# Tuning a helical minibinder against a hydrogenase maturation protease

The surface this binder covered was a largely hydrophobic patch of helical side chains, with an aspartate and an arginine among them and loops at its borders. It belonged to a hydrogenase maturation protease from an unclassified Candidatus Omnitrophota bacterium. The binder was a 66-residue miniprotein with two helices.

Target sequence: MKTLVIGYGNTLRCDDGVGIHVAQEIEKEGFDGVEVRTCQQLHMDLVSEFGDYDRIILADASVDGEEVEMRKIRPTSQNFMASSHHLGPELLLRLSEITHFGEPELYLCMVRGRCFDYGDQLSEEAKGRARSAIGQIKNLIAEGGVTVDARS

Starting binder: SYEAFLERKLRRIKRQRREVKRQMEEMRRKGLAESPRGRALQSRYTLHTTAIELLQSLIAAARAAQ

The predicted pose of the binder on its target:
């Protein structure tokens, strides 16, 4: 199984950089079959690479909701219009499906931030939540990497 | 080639969008543009339009790299 982990956000906006931090920690561990990237925001061109991976895991900051939320993305049938700000993960998956670039499993891991002011450091709350998110991502990677143990 | 591969995808998506447009026009003539089916067709048209823009961008990039 080939997995791509992408952390995105703005590291100059405090906890908005937490997705990048999560991705960097995963990269430091060096899992087999896992490629890691970071960027400031997702671009539609990523869709052309969807066929290269079996699974894509997105790490992002959130402003509300659960402290850490991991969910598998499904295409939505009701609202394909992008927000005025950026492409949503649902749209990327839907685009990949109709263009036939690929059908990877797509996950979004959101880490709730506390601070989004100017600053290049994560809050202590975001660091703690990031550790939990990293654990969940590791579990997901291990689940996909598990094979039937051969006796030889 | 990768450019030819992208162009085949683009032609297919353009055909699909034309069919969606035809169905949208039929729904409009029936006064059903704002029905659940009419709105679903609008969403499909938007999705296909976005896919066309993506493919055109990728084709342009492929040509510039030659």
């Amino acid at each position: 199984m080939k997995t791509l982990v992408i952390g995105y956000g703005n590291t100059l906006r405090c906890d908005d950089g937490v997705g990048i931090h999560v991705a960097q920690e995963i990269e430091k561990e060096g899992f087999d079959g896992v490629e890691v990237r970071t960027c400031q925001q997702l671009h539609m061109d990523l869709v052309s690479e969807f066929g290269d991976y079996d699974r894509i895991i997105l790490a992002d900051a959130s402003v509300d909701g659960e402290e850490v939320e991991m969910r598998k993305i499904r295409p939505t049938s009701q609202n394909f219009m992008a927000s005025s700000h950026h492409l949503g993960p649902e749209l990327l998956l839907r685009l990949s499906e109709i263009t036939h670039f690929g059908e990877p499993e797509l996950y979004l891991c959101m880490v709730r931030g506390r601070c989004f002011d100017y600053g290049d450091q994560l809050s202590e709350e975001a660091k703690g939540r990031a550790r939990s998110a990293i654990g969940q991502i590791k579990n997901l990677i291990a689940e996909g990497g598990v094979t039937v143990d051969a006796r030889s | 080639s990768y450019e030819a591969f992208l162009e085949r995808k683009l032609r297919r998506i353009k055909r699909q969008r034309r069919e969606v447009k035809r169905q949208m026009e039929e729904m409009r003539r029936k006064g059903l543009a704002e029905s659940p089916r009419g709105r679903a067709l609008q969403s499909r048209y938007t999705l296909h339009t976005t896919a066309i823009e993506l493919l055109q961008s990728l084709i342009a990039a492929a040509r510039a790299a030659q």

Nothing was measured in the lab: every structure was modelled, and every outcome was a computed judgment of the interface.

At the start, the binder's second helix laid Leu47, Thr50, Ala51, Leu54 and Leu58 across a stretch of target that included Met44, Val47, Leu95 and Ile98. From the first helix, Lys9 and Arg12 hydrogen-bonded to the target backbone between Ile98 and His100, while Leu6 rested against target Phe101. Each trial changed the baseline, meaning the best design so far. Substitutions always refer to the binder.

## 1. Arg12Ser

Arg12Ser came out behind the starting design in the prediction and was dropped. Arginine had reached from the first helix to hydrogen-bond with target His100 and the backbone of Ile98 and Thr99. The much shorter serine kept no lasting contact, and losing those bonds probably mattered in this early design.

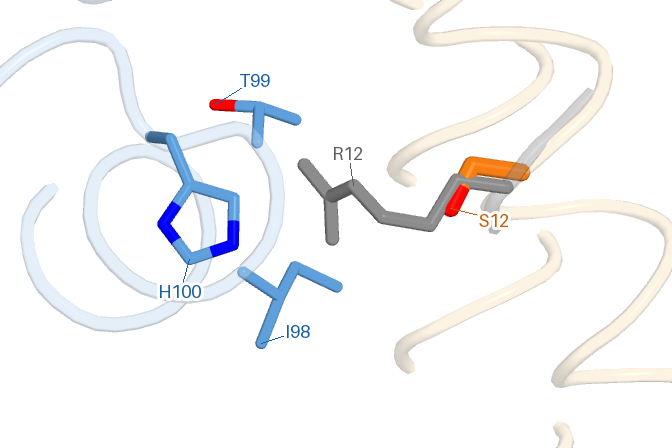
Arg12Ser beside target Ile98, Thr99 and His100, with the old side chain gray, the new one orange and target residues blue. Only one of the repeated predictions is pictured each time, with dashes for its possible hydrogen bonds; only those that persist from model to model count as bonds in the text.

## 2. Tyr2Gln

Tyr2Gln scored above the baseline and replaced it. Near the start of the first helix, tyrosine had only grazed target Ser48 and Phe101, and glutamine made no persistent contact. The contacts did not explain the gain.

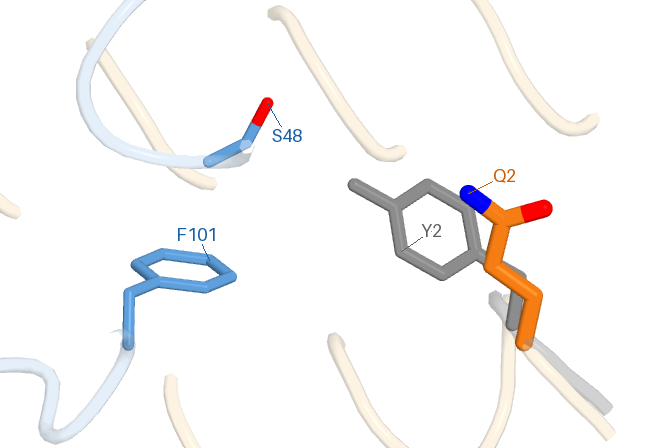
Tyr2Gln with target Ser48 and Phe101.

## 3. Ser43Ile + Leu54Thr

Ser43Ile + Leu54Thr fell far behind in the prediction and was discarded. The model could no longer place the binder reliably. Ser43 had only brushed target Met81 and Arg94, whereas Leu54 had nestled against target Met44 and Val47. A shorter, more polar threonine would cover that hydrophobic pair poorly, making it the likelier culprit, though neither change was tested alone.

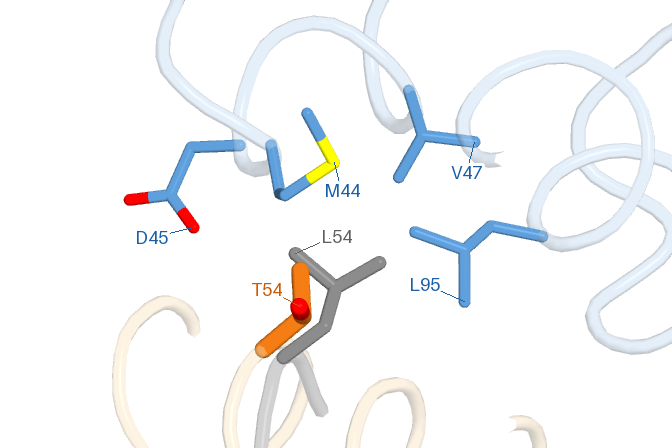
Leu54Thr with target Met44, Asp45, Val47 and Leu95.

## 4. Leu47Val

Leu47Val was predicted to bind much more weakly, so the baseline stood. Leucine had lain against target Arg94, Leu95 and Ile98. Valine lost Leu95, and the binder shifted on the target. Valine branches right beside the backbone, and that shape may have fitted badly between the helices.

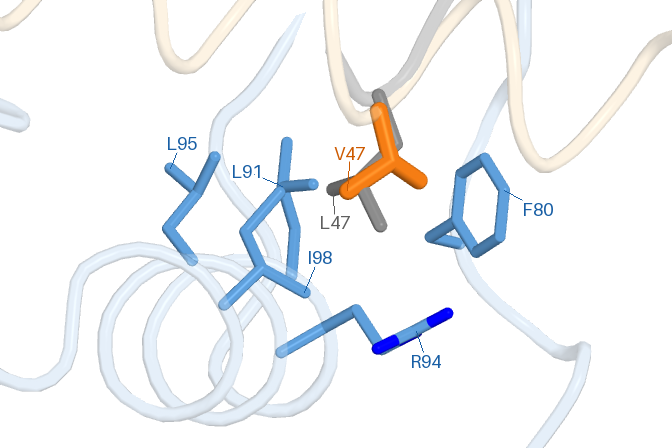
Leu47Val among target Phe80, Leu91, Arg94, Leu95 and Ile98.

## 5. Arg44Glu + Thr50Leu

Arg44Glu + Thr50Leu came out ahead in the prediction, and both were carried forward. Binder Arg44 had made no regular contact, but glutamate formed a salt bridge with target Arg94. At position 50, threonine's contact with target Leu95 gave way to leucine's with Leu91. An opposite charge and a larger hydrophobic side chain each suited their surroundings, and this trial could not divide the credit.

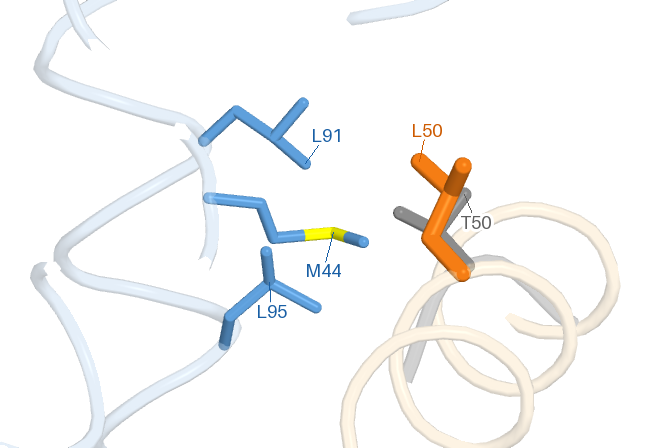
Thr50Leu with target Met44, Leu91 and Leu95.

## 6. Gln2Tyr + Ile13Val + Leu47Ala

Gln2Tyr + Ile13Val + Leu47Ala was predicted to bind more tightly and became the baseline. The restored Tyr2 grazed target Phe101, and Val13 kept isoleucine's contact with target Ile98. Leu47 had pressed against target Phe80, Arg94, Leu95 and Ile98, while alanine only skimmed Ser77, Leu91, Leu95 and Ile98.

Its neighbors also rearranged. Binder Ser43 settled against target Ser77, Glu44 hydrogen-bonded to the same serine, and Leu50 traded target Leu91 for Met44. The small alanine may have let the second helix seat differently, although the gain belonged to the three substitutions together.

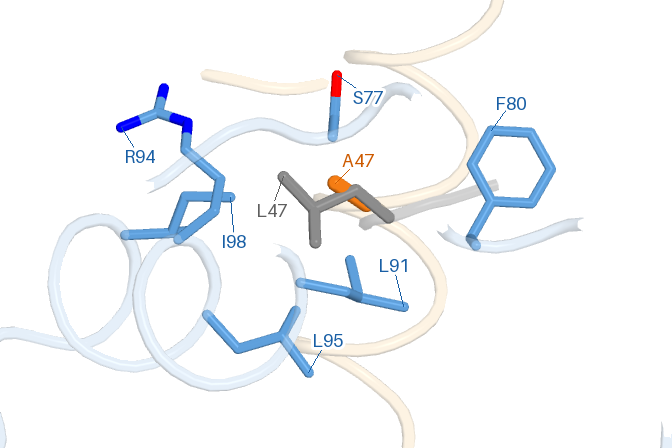
Leu47Ala among target Ser77, Phe80, Leu91, Arg94, Leu95 and Ile98.

## 7. Lys9Met + Arg12Tyr + Leu50Val

Lys9Met + Arg12Tyr + Leu50Val scored far below the baseline and was rejected. No dependable bound arrangement emerged. The changes removed both basic side chains that had bonded to the target backbone around Thr99, and shortened the leucine covering target Met44 and Leu95. Either loss could have contributed.

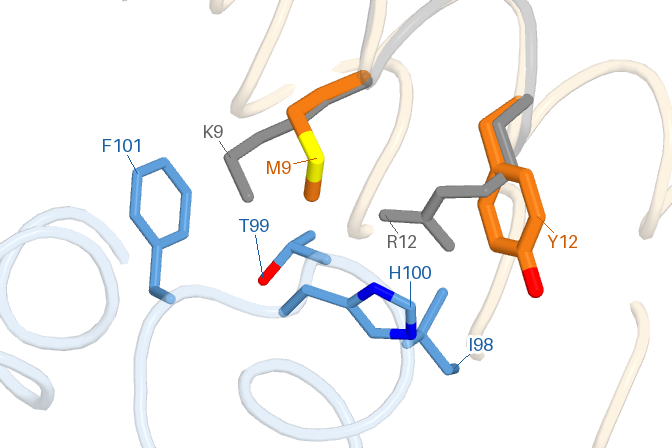
Arg12Tyr and Lys9Met, laid onto the earlier design's pose, with target Ile98, Thr99, His100 and Phe101.

## 8. Ser57His

Ser57His scored about level with the baseline and was not adopted. Late in the second helix, serine had just reached target Asp45, and histidine hydrogen-bonded to it. The bond brought no evident benefit, perhaps because water can satisfy such polar groups equally well.

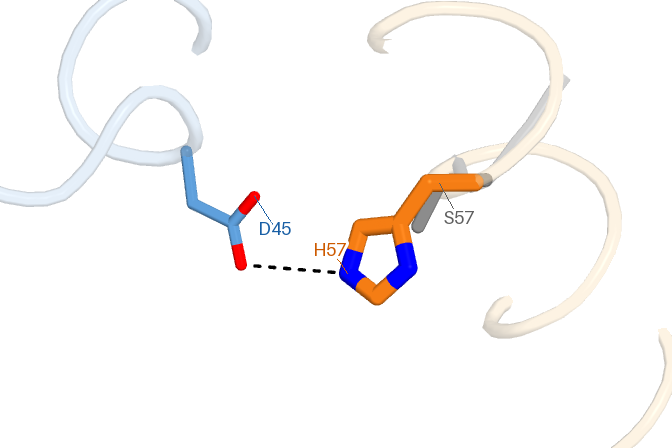
Ser57His with target Asp45.

## 9. Ala40Gly + Ala51Arg

Ala40Gly + Ala51Arg came out far behind in the prediction and was set aside. The binder's placement became uncertain. Ala40 had lightly met target Ser77 and Gln78, while Ala51 had sat against target Ile98. A long, charged arginine probably lacked room in that hydrophobic spot, and glycine may also have loosened the helix.

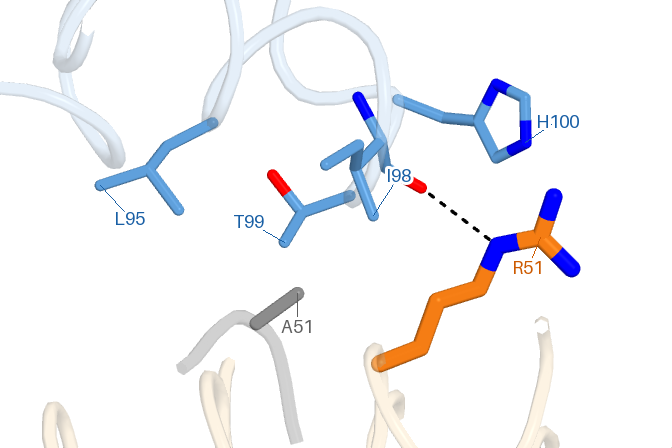
Ala51Arg with target Leu95, Ile98, Thr99 and His100.

## 10. Tyr2His + Lys9His + Thr46Tyr

Tyr2His + Lys9His + Thr46Tyr was predicted to bind more weakly, leaving the baseline in place. His9 leaned on target His100 but lacked lysine's backbone hydrogen bonds and its contact with Phe101. His2 lost tyrosine's faint touch on Phe101, and Tyr46 grazed target Phe80 and Leu91 where threonine had made no lasting contact.

Binder Ser43 moved to target Asn79 and Phe80, and both it and Glu44 let go of target Ser77. The lost lysine bonds and this rearrangement were both plausible causes.

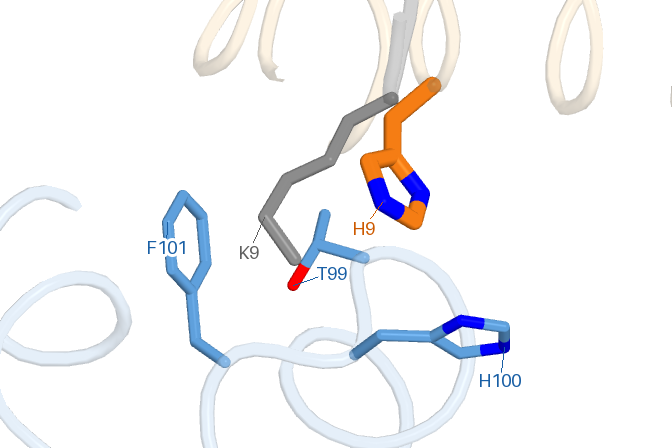
Lys9His with target Thr99, His100 and Phe101.

## 11. Arg12Tyr + Gln16Arg + Ala47Val

Arg12Tyr + Gln16Arg + Ala47Val scored below the baseline and was not kept. Tyr12 lay against target His100 without arginine's hydrogen bonds, and Arg16 lost glutamine's slight contact with target Ile98. Val47 made fuller contact than alanine, against target Ser77, Phe80, Leu95 and Ile98.

Binder Val13 and Leu50 gained target Thr99 and Leu91 respectively, but Ala51 came away from Ile98. As in trial 4, valine may have disturbed the helix's seating, though here it was not isolated.

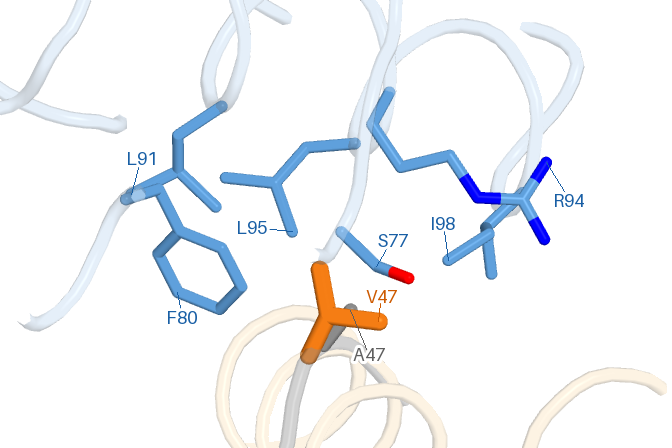
Ala47Val among target Ser77, Phe80, Leu91, Arg94, Leu95 and Ile98.

## 12. Ala40Ser

Ala40Ser made little difference to the prediction, so alanine stayed. It had skimmed target Ser77 and Gln78, and serine skimmed only Gln78. This position on the second helix appeared too peripheral for an added hydroxyl to matter.

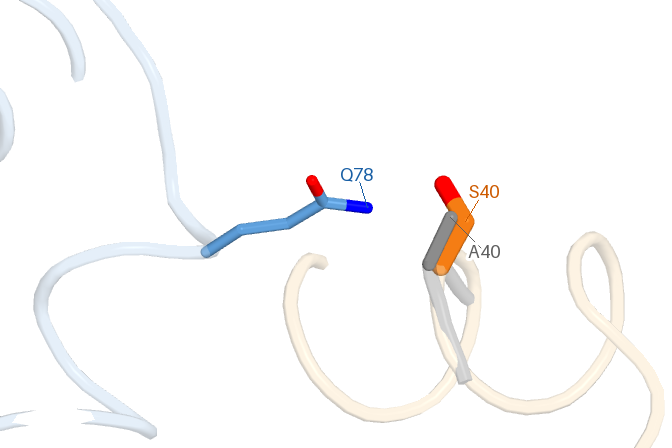
Ala40Ser with target Gln78.

## 13. Tyr2Ser + Arg39Gly + Leu54Asp

Tyr2Ser + Arg39Gly + Leu54Asp was predicted to bind far more weakly and was abandoned. The model found no convincing docking. Tyr2 and Arg39 had made only glancing contacts, with target Phe101 and Gln78 respectively. Suspicion fell mainly on Asp54, which would bring a negative charge to hydrophobic target Met44 and Val47, near acidic Asp45.

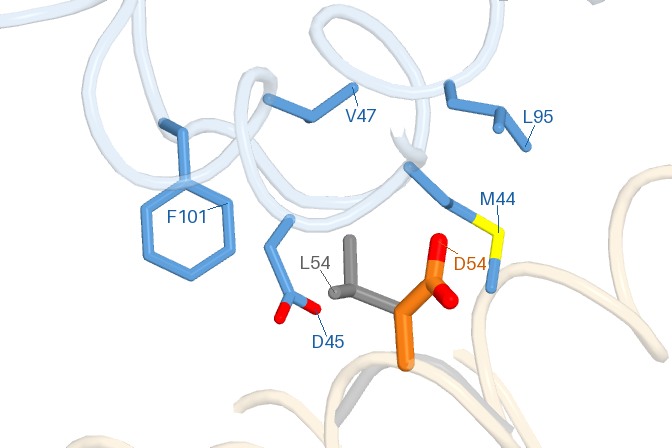
Leu54Asp, laid onto the earlier design's pose, with target Met44, Asp45, Val47, Leu95 and Phe101.

## 14. Glu44Arg

Glu44Arg came out behind in the prediction, and glutamate was retained. The reversal removed the salt bridge to target Arg94 and the hydrogen bond to Ser77, leaving two positive charges close together. Binder Ser43 also left Ser77, and Leu50 swung from target Met44 to Leu91. As a single substitution, this supported a contribution from Glu44 itself, probably through charge pairing and positioning of the helix.

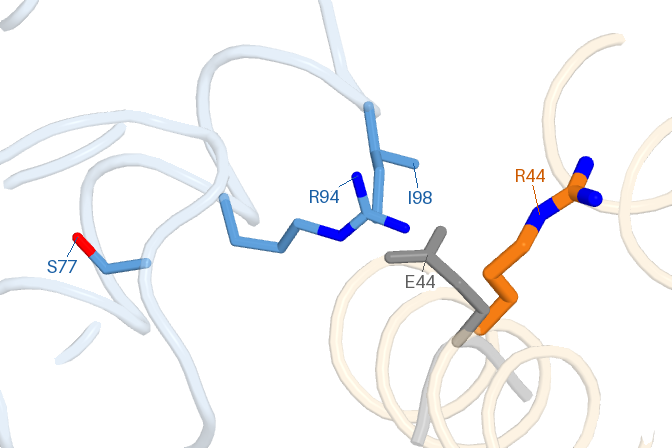
Glu44Arg with target Ser77, Arg94 and Ile98.

## 15. Phe5Trp + Glu44Thr + Leu54Asn

Phe5Trp + Glu44Thr + Leu54Asn scored far below the baseline and went no further. Its position on the target could not be trusted. Phe5 had only brushed target Phe101, but threonine could not reproduce Glu44's salt bridge, and polar asparagine was a poor match for target Met44 and Val47. Like trials 3 and 13, this paired a polar residue at position 54 with a large setback, always alongside other changes.

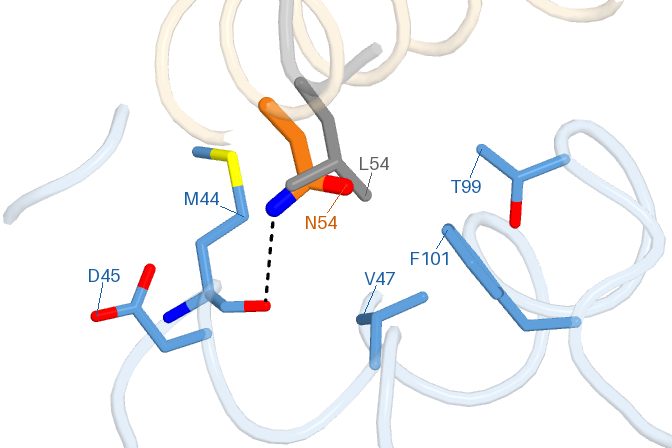
Leu54Asn with target Met44, Asp45, Val47, Thr99 and Phe101.

## 16. Ala51Val

Ala51Val was predicted to bind much more weakly and was turned down. Valine extended alanine's contact with target Ile98 to Leu95 and Thr99. Binder Phe5 gained target Phe101, and Ser43 moved to target Asn79 and Phe80. However, Ser43 and Glu44 lost target Ser77, and Leu55 lost target Thr99. Two extra methyl groups apparently wedged the helix out of position, consistent with the crowding suspected for arginine in trial 9.

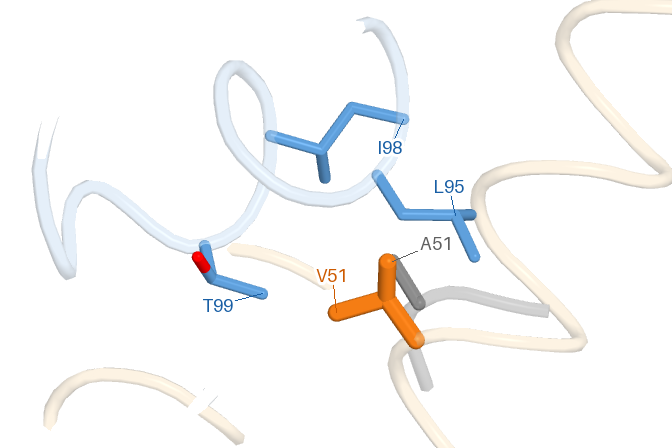
Ala51Val with target Leu95, Ile98 and Thr99.

## 17. Arg12Thr

Arg12Thr scored about the same as the baseline, which was kept. Threonine gave up all of arginine's hydrogen bonds to target Ile98, Thr99 and His100, as serine had at a cost in trial 1. The contacts did not explain the difference, though the revised second helix may have made those bonds less necessary.

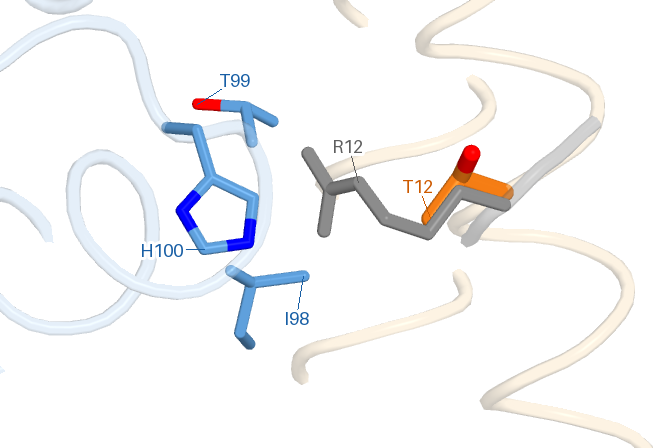
Arg12Thr with target Ile98, Thr99 and His100.

## 18. Ala40Pro + His48Phe

Ala40Pro + His48Phe came out roughly even in the prediction and was not carried forward. Proline kept a light touch on target Gln78 but not Ser77, and phenylalanine rested against target Ile98 as histidine had. Either ring seemed able to supply that contact.

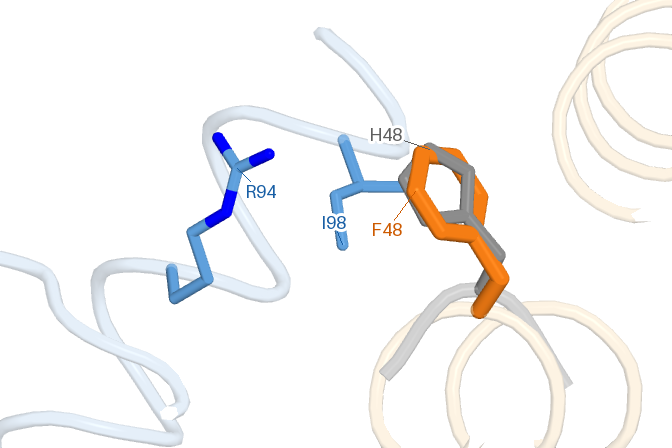
His48Phe with target Arg94 and Ile98.

## The resulting design

The best design was the one from trial 6. It scored far above the start, with a confidently modelled interface. Because position 2 had returned to tyrosine, its net changes were Ile13Val + Arg44Glu + Leu47Ala + Thr50Leu.

Final binder: SYEAFLERKLRRVKRQRREVKRQMEEMRRKGLAESPRGRALQSEYTAHTLAIELLQSLIAAARAAQ

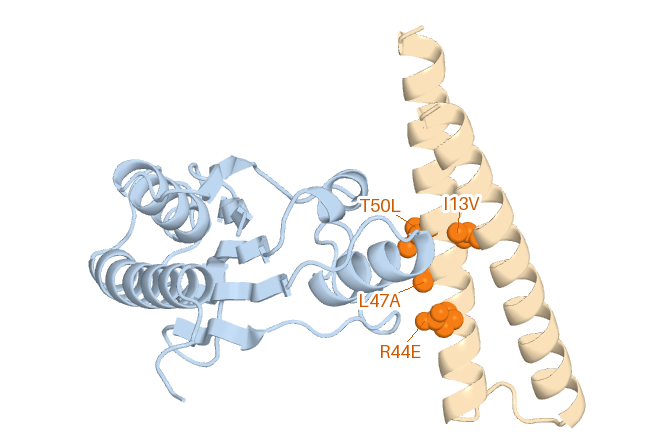
The final complex, with the target pale blue, the binder pale orange and side chains that differ from the start as orange spheres.

## What this target wants from a binder

The predictions favored a hydrophobic face on the binder's second helix: Leu50 over target Met44 and Leu95, Leu54 over Met44 and Val47, and Leu55 and Leu58 against Phe101. The last two were never varied. Beside these leucines, the preferred design had alanines at 47 and 51 and an acidic Glu44 facing target Arg94 and Ser77.

On the first helix, Leu6 and Val13 covered target Phe101 and Ile98, and Lys9 bonded to the target backbone. Lysine looked worth keeping, although it was only replaced in combination. Arg12's bonds seemed useful early but dispensable later, and positions 40, 48 and 57 tolerated some change.

The predictions argued against valine at 47, added bulk at 51, a positive charge at 44 and, from combined substitutions only, polar side chains at 54. They favored side chains that let the whole helix seat well over ones that merely touched more of the target.